# Side-chain changes in a minibinder against 5-hydroxyisourate hydrolase

The target was 5-hydroxyisourate hydrolase from Pseudomonadota.

Target sequence: MPFRHWISTIALAAASSLAVAAEGSLSVHVLDQQTGTPAADMRVTLEARTGGAWHTIARGTTDADGRIKTLLKADQPLAAGDYRATFHTGDYFSAHHTATFFPEVPVVFHVQDAAQHYHIPLLLSPFGFSTYRGS

Starting binder sequence: GEEEEEEEEEEEEREKKIAKNYIDFAEDTPDEPDAQERRLEVLYELFDVPAKAGNKVSAILIFEFAKKNYSKAGEDAKEIIEKMKKILKKLQ

A model of the two together, with the target as the first chain:
Amino acid sequence: MPFRHWISTIALAAASSLAVAAEGSLSVHVLDQQTGTPAADMRVTLEARTGGAWHTIARGTTDADGRIKTLLKADQPLAAGDYRATFHTGDYFSAHHTATFFPEVPVVFHVQDAAQHYHIPLLLSPFGFSTYRGS
Amino acid sequence: GEEEEEEEEEEEEREKKIAKNYIDFAEDTPDEPDAQERRLEVLYELFDVPAKAGNKVSAILIFEFAKKNYSKAGEDAKEIIEKMKKILKKLQ
């Protein structure tokens, strides 16, 4: 009968633990759907809502892969509440000599569990965009 | 001729890189069971762009990746994969 049950220490894969530990509490990823390439050098501003007002708490610029891996560092814990990530898409498209309908794309999101990592993907074109909670 | 073959090979390589970028973007959110269904939906959205543009190589690569890795990603997975297949047949 192969059912011997011992109290076992579950060893989780180090890769999973390292991935969580290596990233900050918030990351973004932007793909330019028109070119099929990552949107590099895009400025992103993060605000938290406190007392009914928005306050800038972080800024970053997407890397060559279209990512900001650590928009909020690990020592900047998220509190539960509302946040606004603003993607500065107008400047991005202007630098690429492309007209756009969107001078910027603000994404307001709610943080319920402050211990989670949050990821905001943006599928971007000059006249449309899609976003969703990456998880 | 040889020039046409070289241009076709260069375009094919560009389409492969585009497909890779799309696949990497769709898999950006690891871990949760619901994430697999979400990734398949994103792959379908990304597949639709090259398919409508007639970029057959990119569309096929995204379809084959989705079929191989996400054909059991929830109850709608078979329907999404079948939609992609029907679209690809129209490109032939």

All structures and binding outcomes described here were computed, not measured.

## 1. T29F

The first mutant replaced Thr29, a binder loop residue that only grazed the target's Ser135. The predicted effect was neutral, and the starting design remained the current lead. Phe29 lay against the target's Tyr132 and made a backbone hydrogen bond to Ser135, but binder Glu45 lost its hydrogen bond to target Ser130. The gains and the loss may have cancelled.

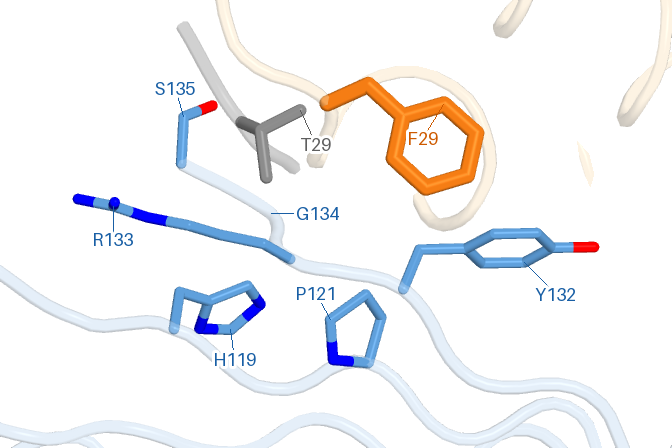
T29F is shown near target Tyr132 and Ser135, with the old side chain in gray, the new one in orange and target residues in blue. The close-ups each come from a single predicted structure, whose polar contacts are dashed; the text follows the consensus of the predictions, so the two can differ.

## 2. N21D and D24N

Both changes lay in the binder's helix 1, where Asn21 hydrogen-bonded to the backbone of target Gly36 and Asp24 brushed target Arg67. Predicted binding was weaker, and the pair was dropped. The mutant could not be placed reliably on the target. Aspartate lacks asparagine's side-chain hydrogen-bond donor, and Asn24 removed a negative charge near an arginine, so either change could have been responsible.

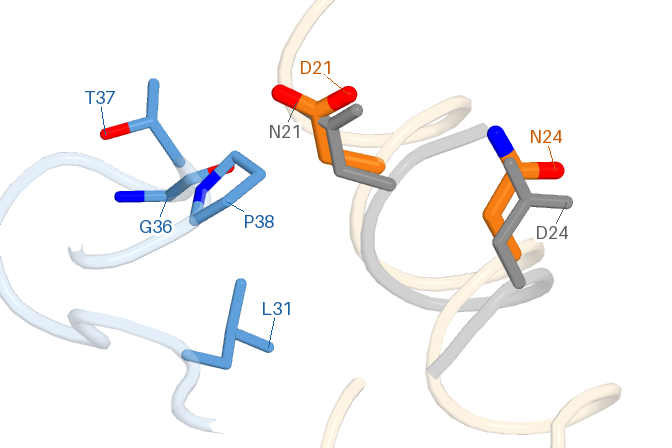
N21D and D24N are shown with target Leu31, Gly36, Thr37 and Pro38.

## 3. E37I

Glu37, in the binder's helix 2, had no persistent contact with the target. With isoleucine there, the mutant ranked higher and became the current lead. Ile37 made no lasting contact either, so the interface offered no explanation. An effect on the binder's own fold was possible.

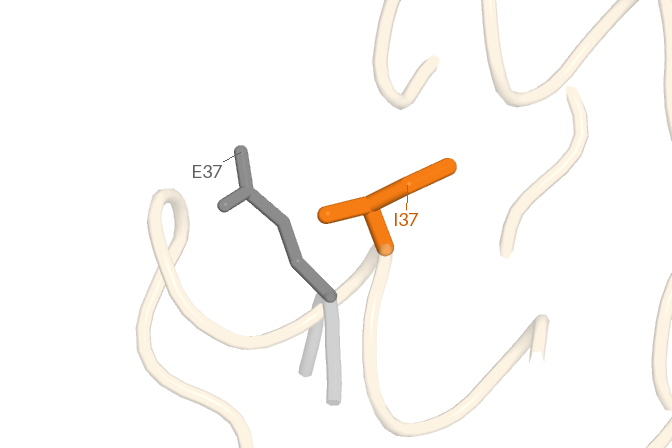
E37I is shown with no target residue close enough to be drawn.

## 4. N21V

This mutant changed only binder Asn21, the hydrogen-bond partner of the target's Gly36 backbone. The predicted effect was negative, and asparagine was retained. Val21 rested against target Pro38 but had no polar side-chain group. That nonpolar contact was apparently a poor trade for the hydrogen bond.

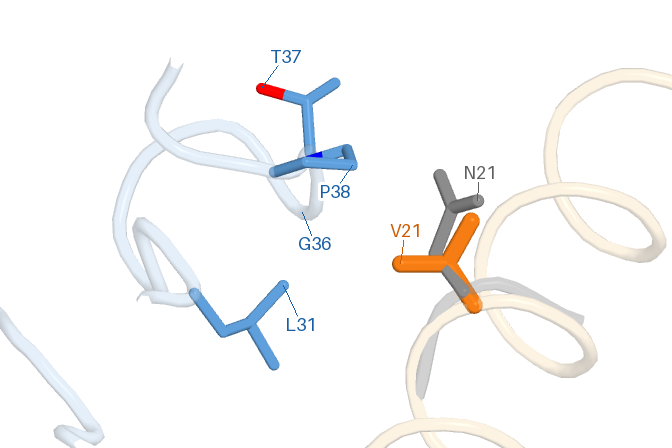
N21V is shown beside target Gly36 and Pro38.

## 5. F25L

Phe25, in the binder's helix 1, lay across target His29, Val30, Leu31, Pro121, Leu122 and Leu123. Leucine was predicted to destabilize the complex and was not adopted. Leu25 gained a backbone hydrogen bond to target Tyr132 but no longer reached Val30 or Leu122. The broad aromatic ring probably covered this largely hydrophobic strand surface more completely.

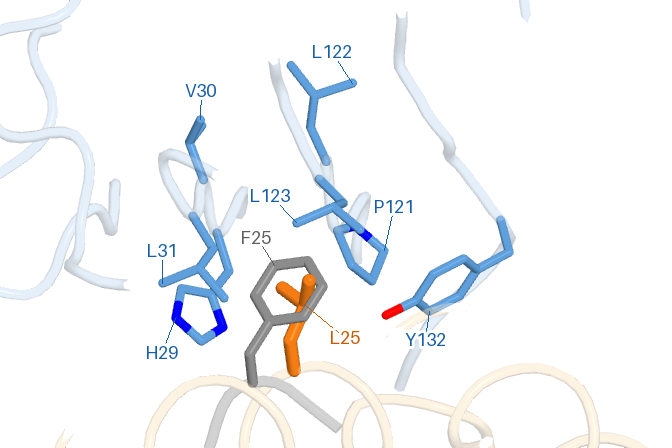
F25L is shown among target His29, Val30, Leu31, Pro121, Leu122, Leu123 and Tyr132.

## 6. N21R and D24N

Binder Asn21, bonded to the target's Gly36 backbone, became arginine, while Asp24, at the fringe of target His29 and Arg67, became asparagine. This mutant ranked far lower and was discarded. No dependable bound arrangement emerged. Arginine may have been too long for the short reach to the backbone, and the shift toward positive charge may have been unfavorable near Arg67, but the changes were not separated.

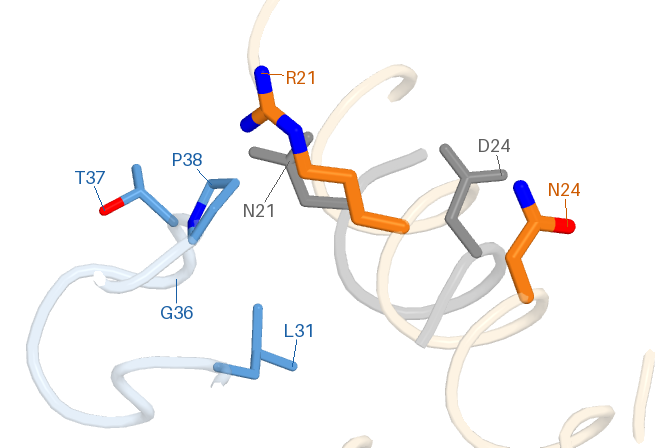
N21R and D24N are shown with target Leu31, Gly36, Thr37 and Pro38.

## 7. E45Y

In the binder's helix 2, Glu45 leaned on target Leu123 and hydrogen-bonded to Ser130. With tyrosine, predicted binding was weaker, so the current lead stood. Tyr45 still met Leu123, but the Ser130 bond disappeared. The rigid ring probably could not put a polar group where the flexible glutamate had.

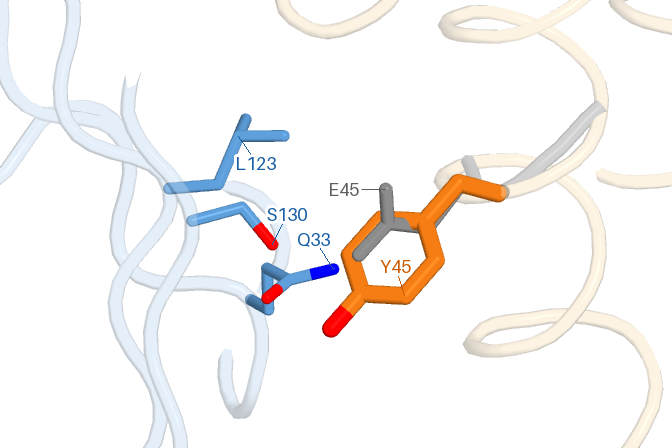
E45Y is shown near target Gln33, Leu123 and Ser130.

## 8. P30H and V42Y

Binder Pro30, in the loop after helix 1, touched target Ser135, and Val42, in helix 2, touched target Tyr132. Together, the replacements had a negative predicted effect, and neither was kept.

His30 lay against target Arg133 and formed a backbone-to-backbone hydrogen bond with it. Tyr42 contacted target Leu123 and Tyr132 and bonded to Ser130. However, binder Asp28 lost its packing against target His29, as did Glu45 against Leu123. The larger side chains may have disturbed their neighbors, although the cost could not be assigned to either.

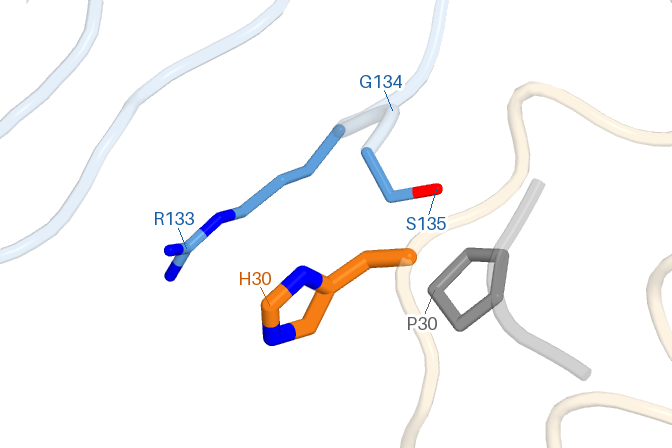
P30H is shown beside target Arg133, Gly134 and Ser135.

## 9. P30Q

Here binder Pro30, resting on target Ser135, was changed alone. The glutamine mutant ranked lower, and proline stayed. Gln30 touched target Arg133 and hydrogen-bonded to it in place of the Ser135 contact. Proline restricts backbone motion, and that restraint on the loop may have been worth more than the new bond.

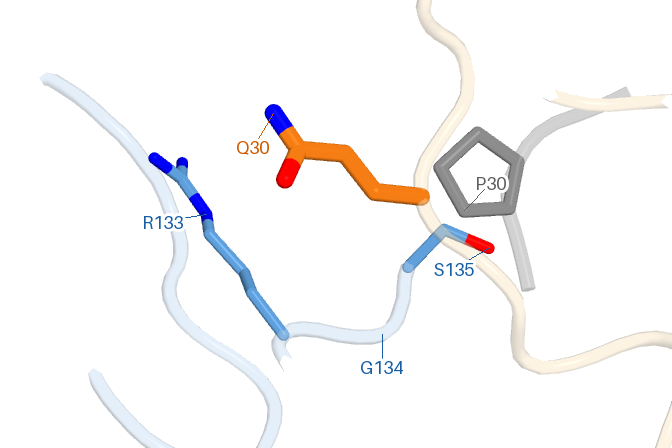
P30Q is shown beside target Arg133, Gly134 and Ser135.

## 10. E27P

Glu27, late in the binder's helix 1, made only marginal contact with target Ser135. Proline was predicted to destabilize the complex severely and was rejected. Pro27 reached target Tyr132, but neighboring binder Asp28 lost its hydrogen bond and packing with target His29 and its salt bridge with Arg67. Lacking a backbone NH, proline probably distorted the helix and displaced Asp28.

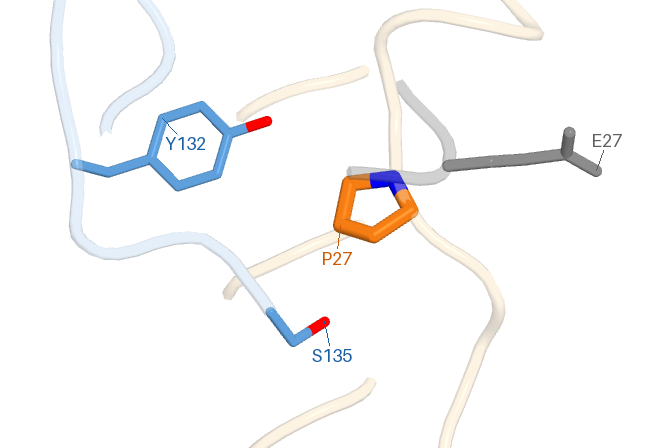
E27P is shown near target Tyr132 and Ser135.

## 11. Y22F

Tyr22, in the binder's helix 1, sat against target Leu31 and Gly36 and hydrogen-bonded to the Gln33 backbone. Removing its hydroxyl group had a positive predicted effect, and the mutant became the current lead. Phe22 preserved the packing without the hydrogen bond. The ring thus seemed to be the useful part, and the hydroxyl's bond may not have repaid the cost of shedding water.

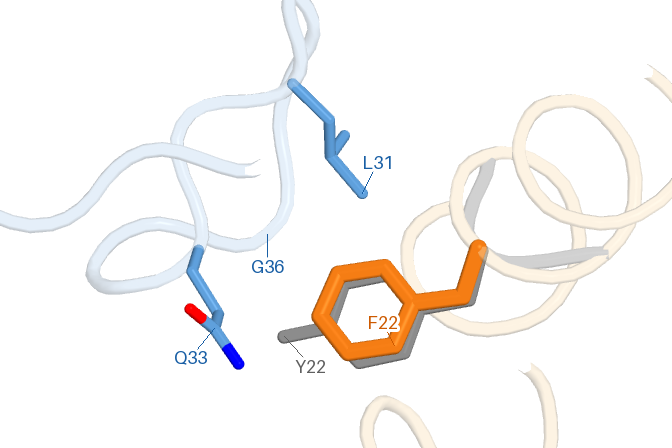
Y22F is shown with target Leu31, Gln33 and Gly36.

## 12. F22D

Aspartate next replaced binder Phe22, whose ring covered target Leu31 and Gly36. Predicted binding was much weaker, so phenylalanine remained. The mutant had no trustworthy position on the target. A short, charged side chain was probably ill suited to this nonpolar patch.

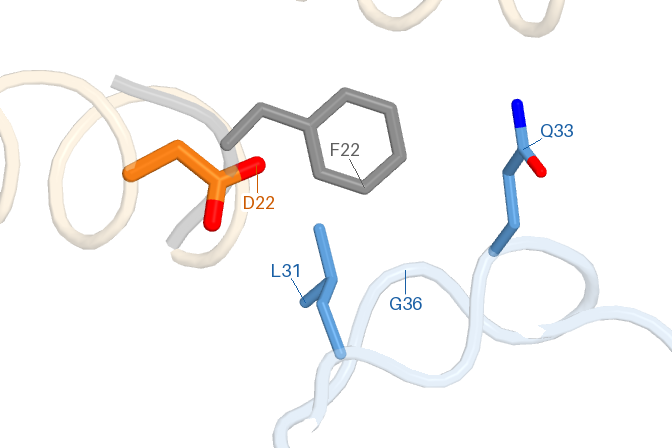
F22D, laid onto the earlier design's pose, is shown with target Leu31, Gln33 and Gly36.

## 13. T29I

In the current lead, binder Thr29 touched target Tyr132 and made a backbone hydrogen bond to Ser135. Isoleucine was predicted to stabilize the complex and was carried forward.

Ile29 kept the Tyr132 contact but not the Ser135 bond. Binder Phe25 now also packed against Tyr132, while leaving target Val30. Binder Glu45 gained a hydrogen bond to Tyr132, and Asp28 reached target Pro121. A medium-sized hydrophobic side chain may have seated the binder around Tyr132 better than either polar threonine or the bulkier phenylalanine tried earlier.

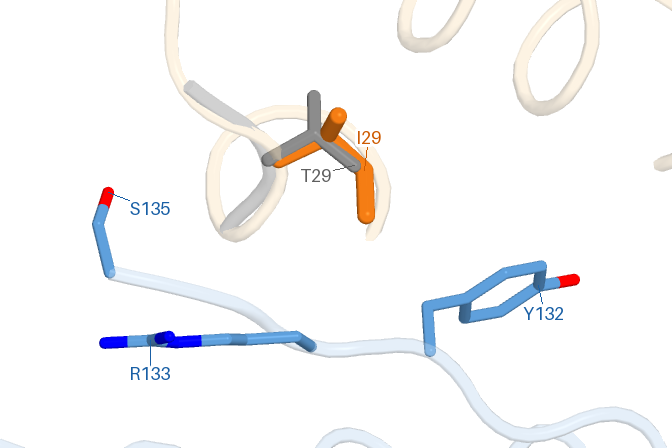
T29I is shown near target Tyr132, Arg133 and Ser135.

## 14. I29A

Binder Ile29, lying against target Tyr132, was shortened to alanine. The mutant ranked lower, leaving isoleucine in place. Ala29 still touched Tyr132, but binder Glu45 lost its bond to that residue and Pro30 lost contact with target Ser135. Although binder Phe25 gained a backbone hydrogen bond to Tyr132, a methyl group seemed too small to support the surrounding contacts.

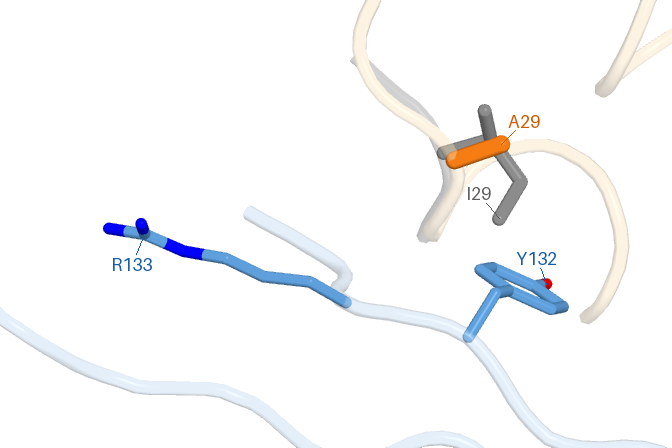
I29A is shown beside target Tyr132 and Arg133.

## 15. E45Q and V49T

Both changes fell in the binder's helix 2. Glu45 touched target Leu123 and hydrogen-bonded to Ser130 and Tyr132, while Val49 lay against target Gln33. Predicted binding was stronger, and the double mutant became the current lead.

Gln45 kept the glutamate's contacts without its charge, and Thr49, similar in shape to valine, added a hydrogen bond to Gln33. A neutral amide may have been easier to bury beside Leu123, and a hydroxyl may have suited the polar Gln33. Neither change was tested alone, so the credit could not be divided.

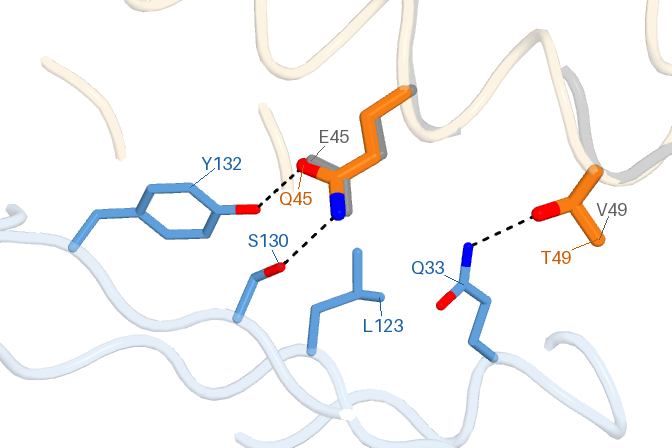
E45Q and V49T are shown with target Gln33, Leu123, Ser130 and Tyr132.

## 16. T49N

Asparagine replaced binder Thr49, which hydrogen-bonded to target Gln33. The predicted effect was strongly negative, and threonine was kept. Asn49 bonded to the backbone of Gln33 instead. Threonine's compact, branched shape may have fitted better, but this small difference in contacts did not explain so large a loss.

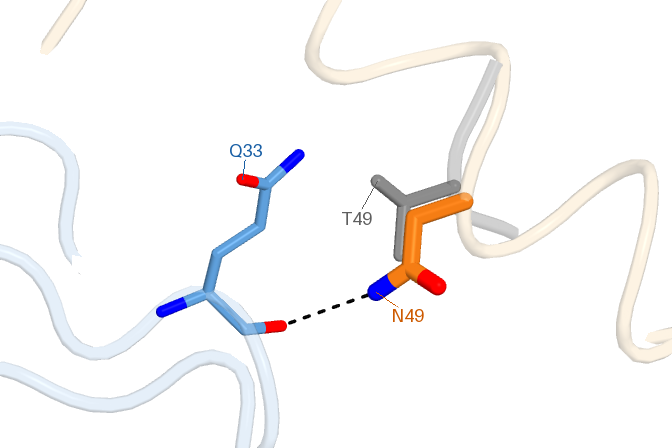
T49N is shown beside target Gln33.

## 17. P30E

Binder Pro30, now touching target Gly134 and Ser135, was changed to glutamate. This was predicted to destabilize the complex, and the current lead was unchanged. Glu30 kept both contacts and added a backbone-to-backbone hydrogen bond with target Arg133. Other binder contacts shifted, with Ile29 replacing Asp28 against target Pro121 and Leu46 reaching target Leu31 and Gln33. As with glutamine, lost loop rigidity may have outweighed the additions.

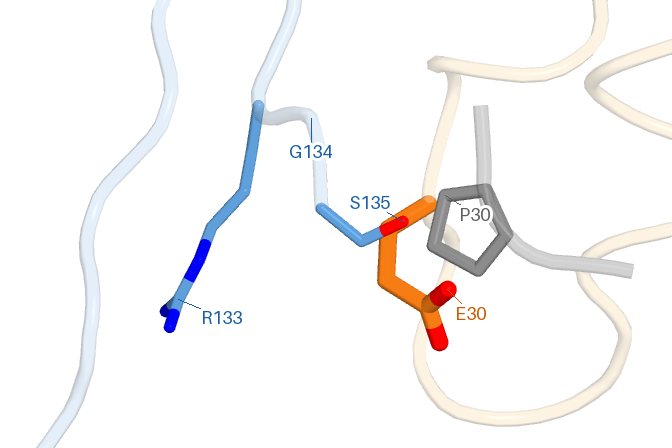
P30E is shown near target Arg133, Gly134 and Ser135, with the old binder laid onto the new pose.

## The final design

The best design was the mutant from section 15, carrying Y22F, T29I, E37I, E45Q and V49T. It ranked far higher than the starting binder, and its interface was predicted with confidence.

Final binder sequence: GEEEEEEEEEEEEREKKIAKNFIDFAEDIPDEPDAQIRRLEVLYQLFDTPAKAGNKVSAILIFEFAKKNYSKAGEDAKEIIEKMKKILKKLQ

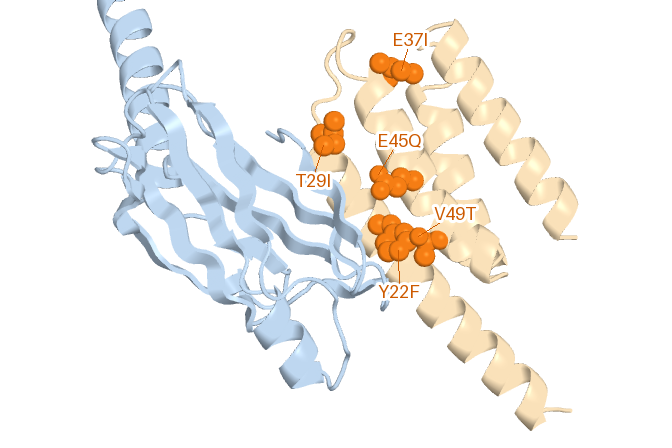
The final complex is shown with the target in pale blue, the binder in pale orange and the side chains that differ from the start as orange spheres.

## What this target wanted from a binder

The predictions favored a hydrophobic center, with phenylalanine at binder position 25 over the target strands around Leu31 and Pro121 to Leu123, and another at 22 against Leu31 and Gly36. Isoleucine was preferred at binder position 29, against target Tyr132, followed by proline at 30. Binder Ile18, Val42 and Leu46 supplied further nonpolar packing.

Around this center, the predictions favored closely fitted polar groups. Binder Asn21 bonded to the target's Gly36 backbone, Asp24 and Asp28 paired with Arg67, and Asp28 also bonded to His29 and His119. Binder Gln45 and Thr49, favored as a pair, engaged target Ser130 and Tyr132, and Gln33, respectively.

The changes to avoid, by the same predictions, were aspartate at binder position 22, smaller side chains at 25 or 29, proline within helix 1, tyrosine at 45, asparagine at 49, and replacement of Asn21 or Pro30. An added hydrogen bond was not enough by itself, and tended to be favored only when the existing shape and contacts were preserved.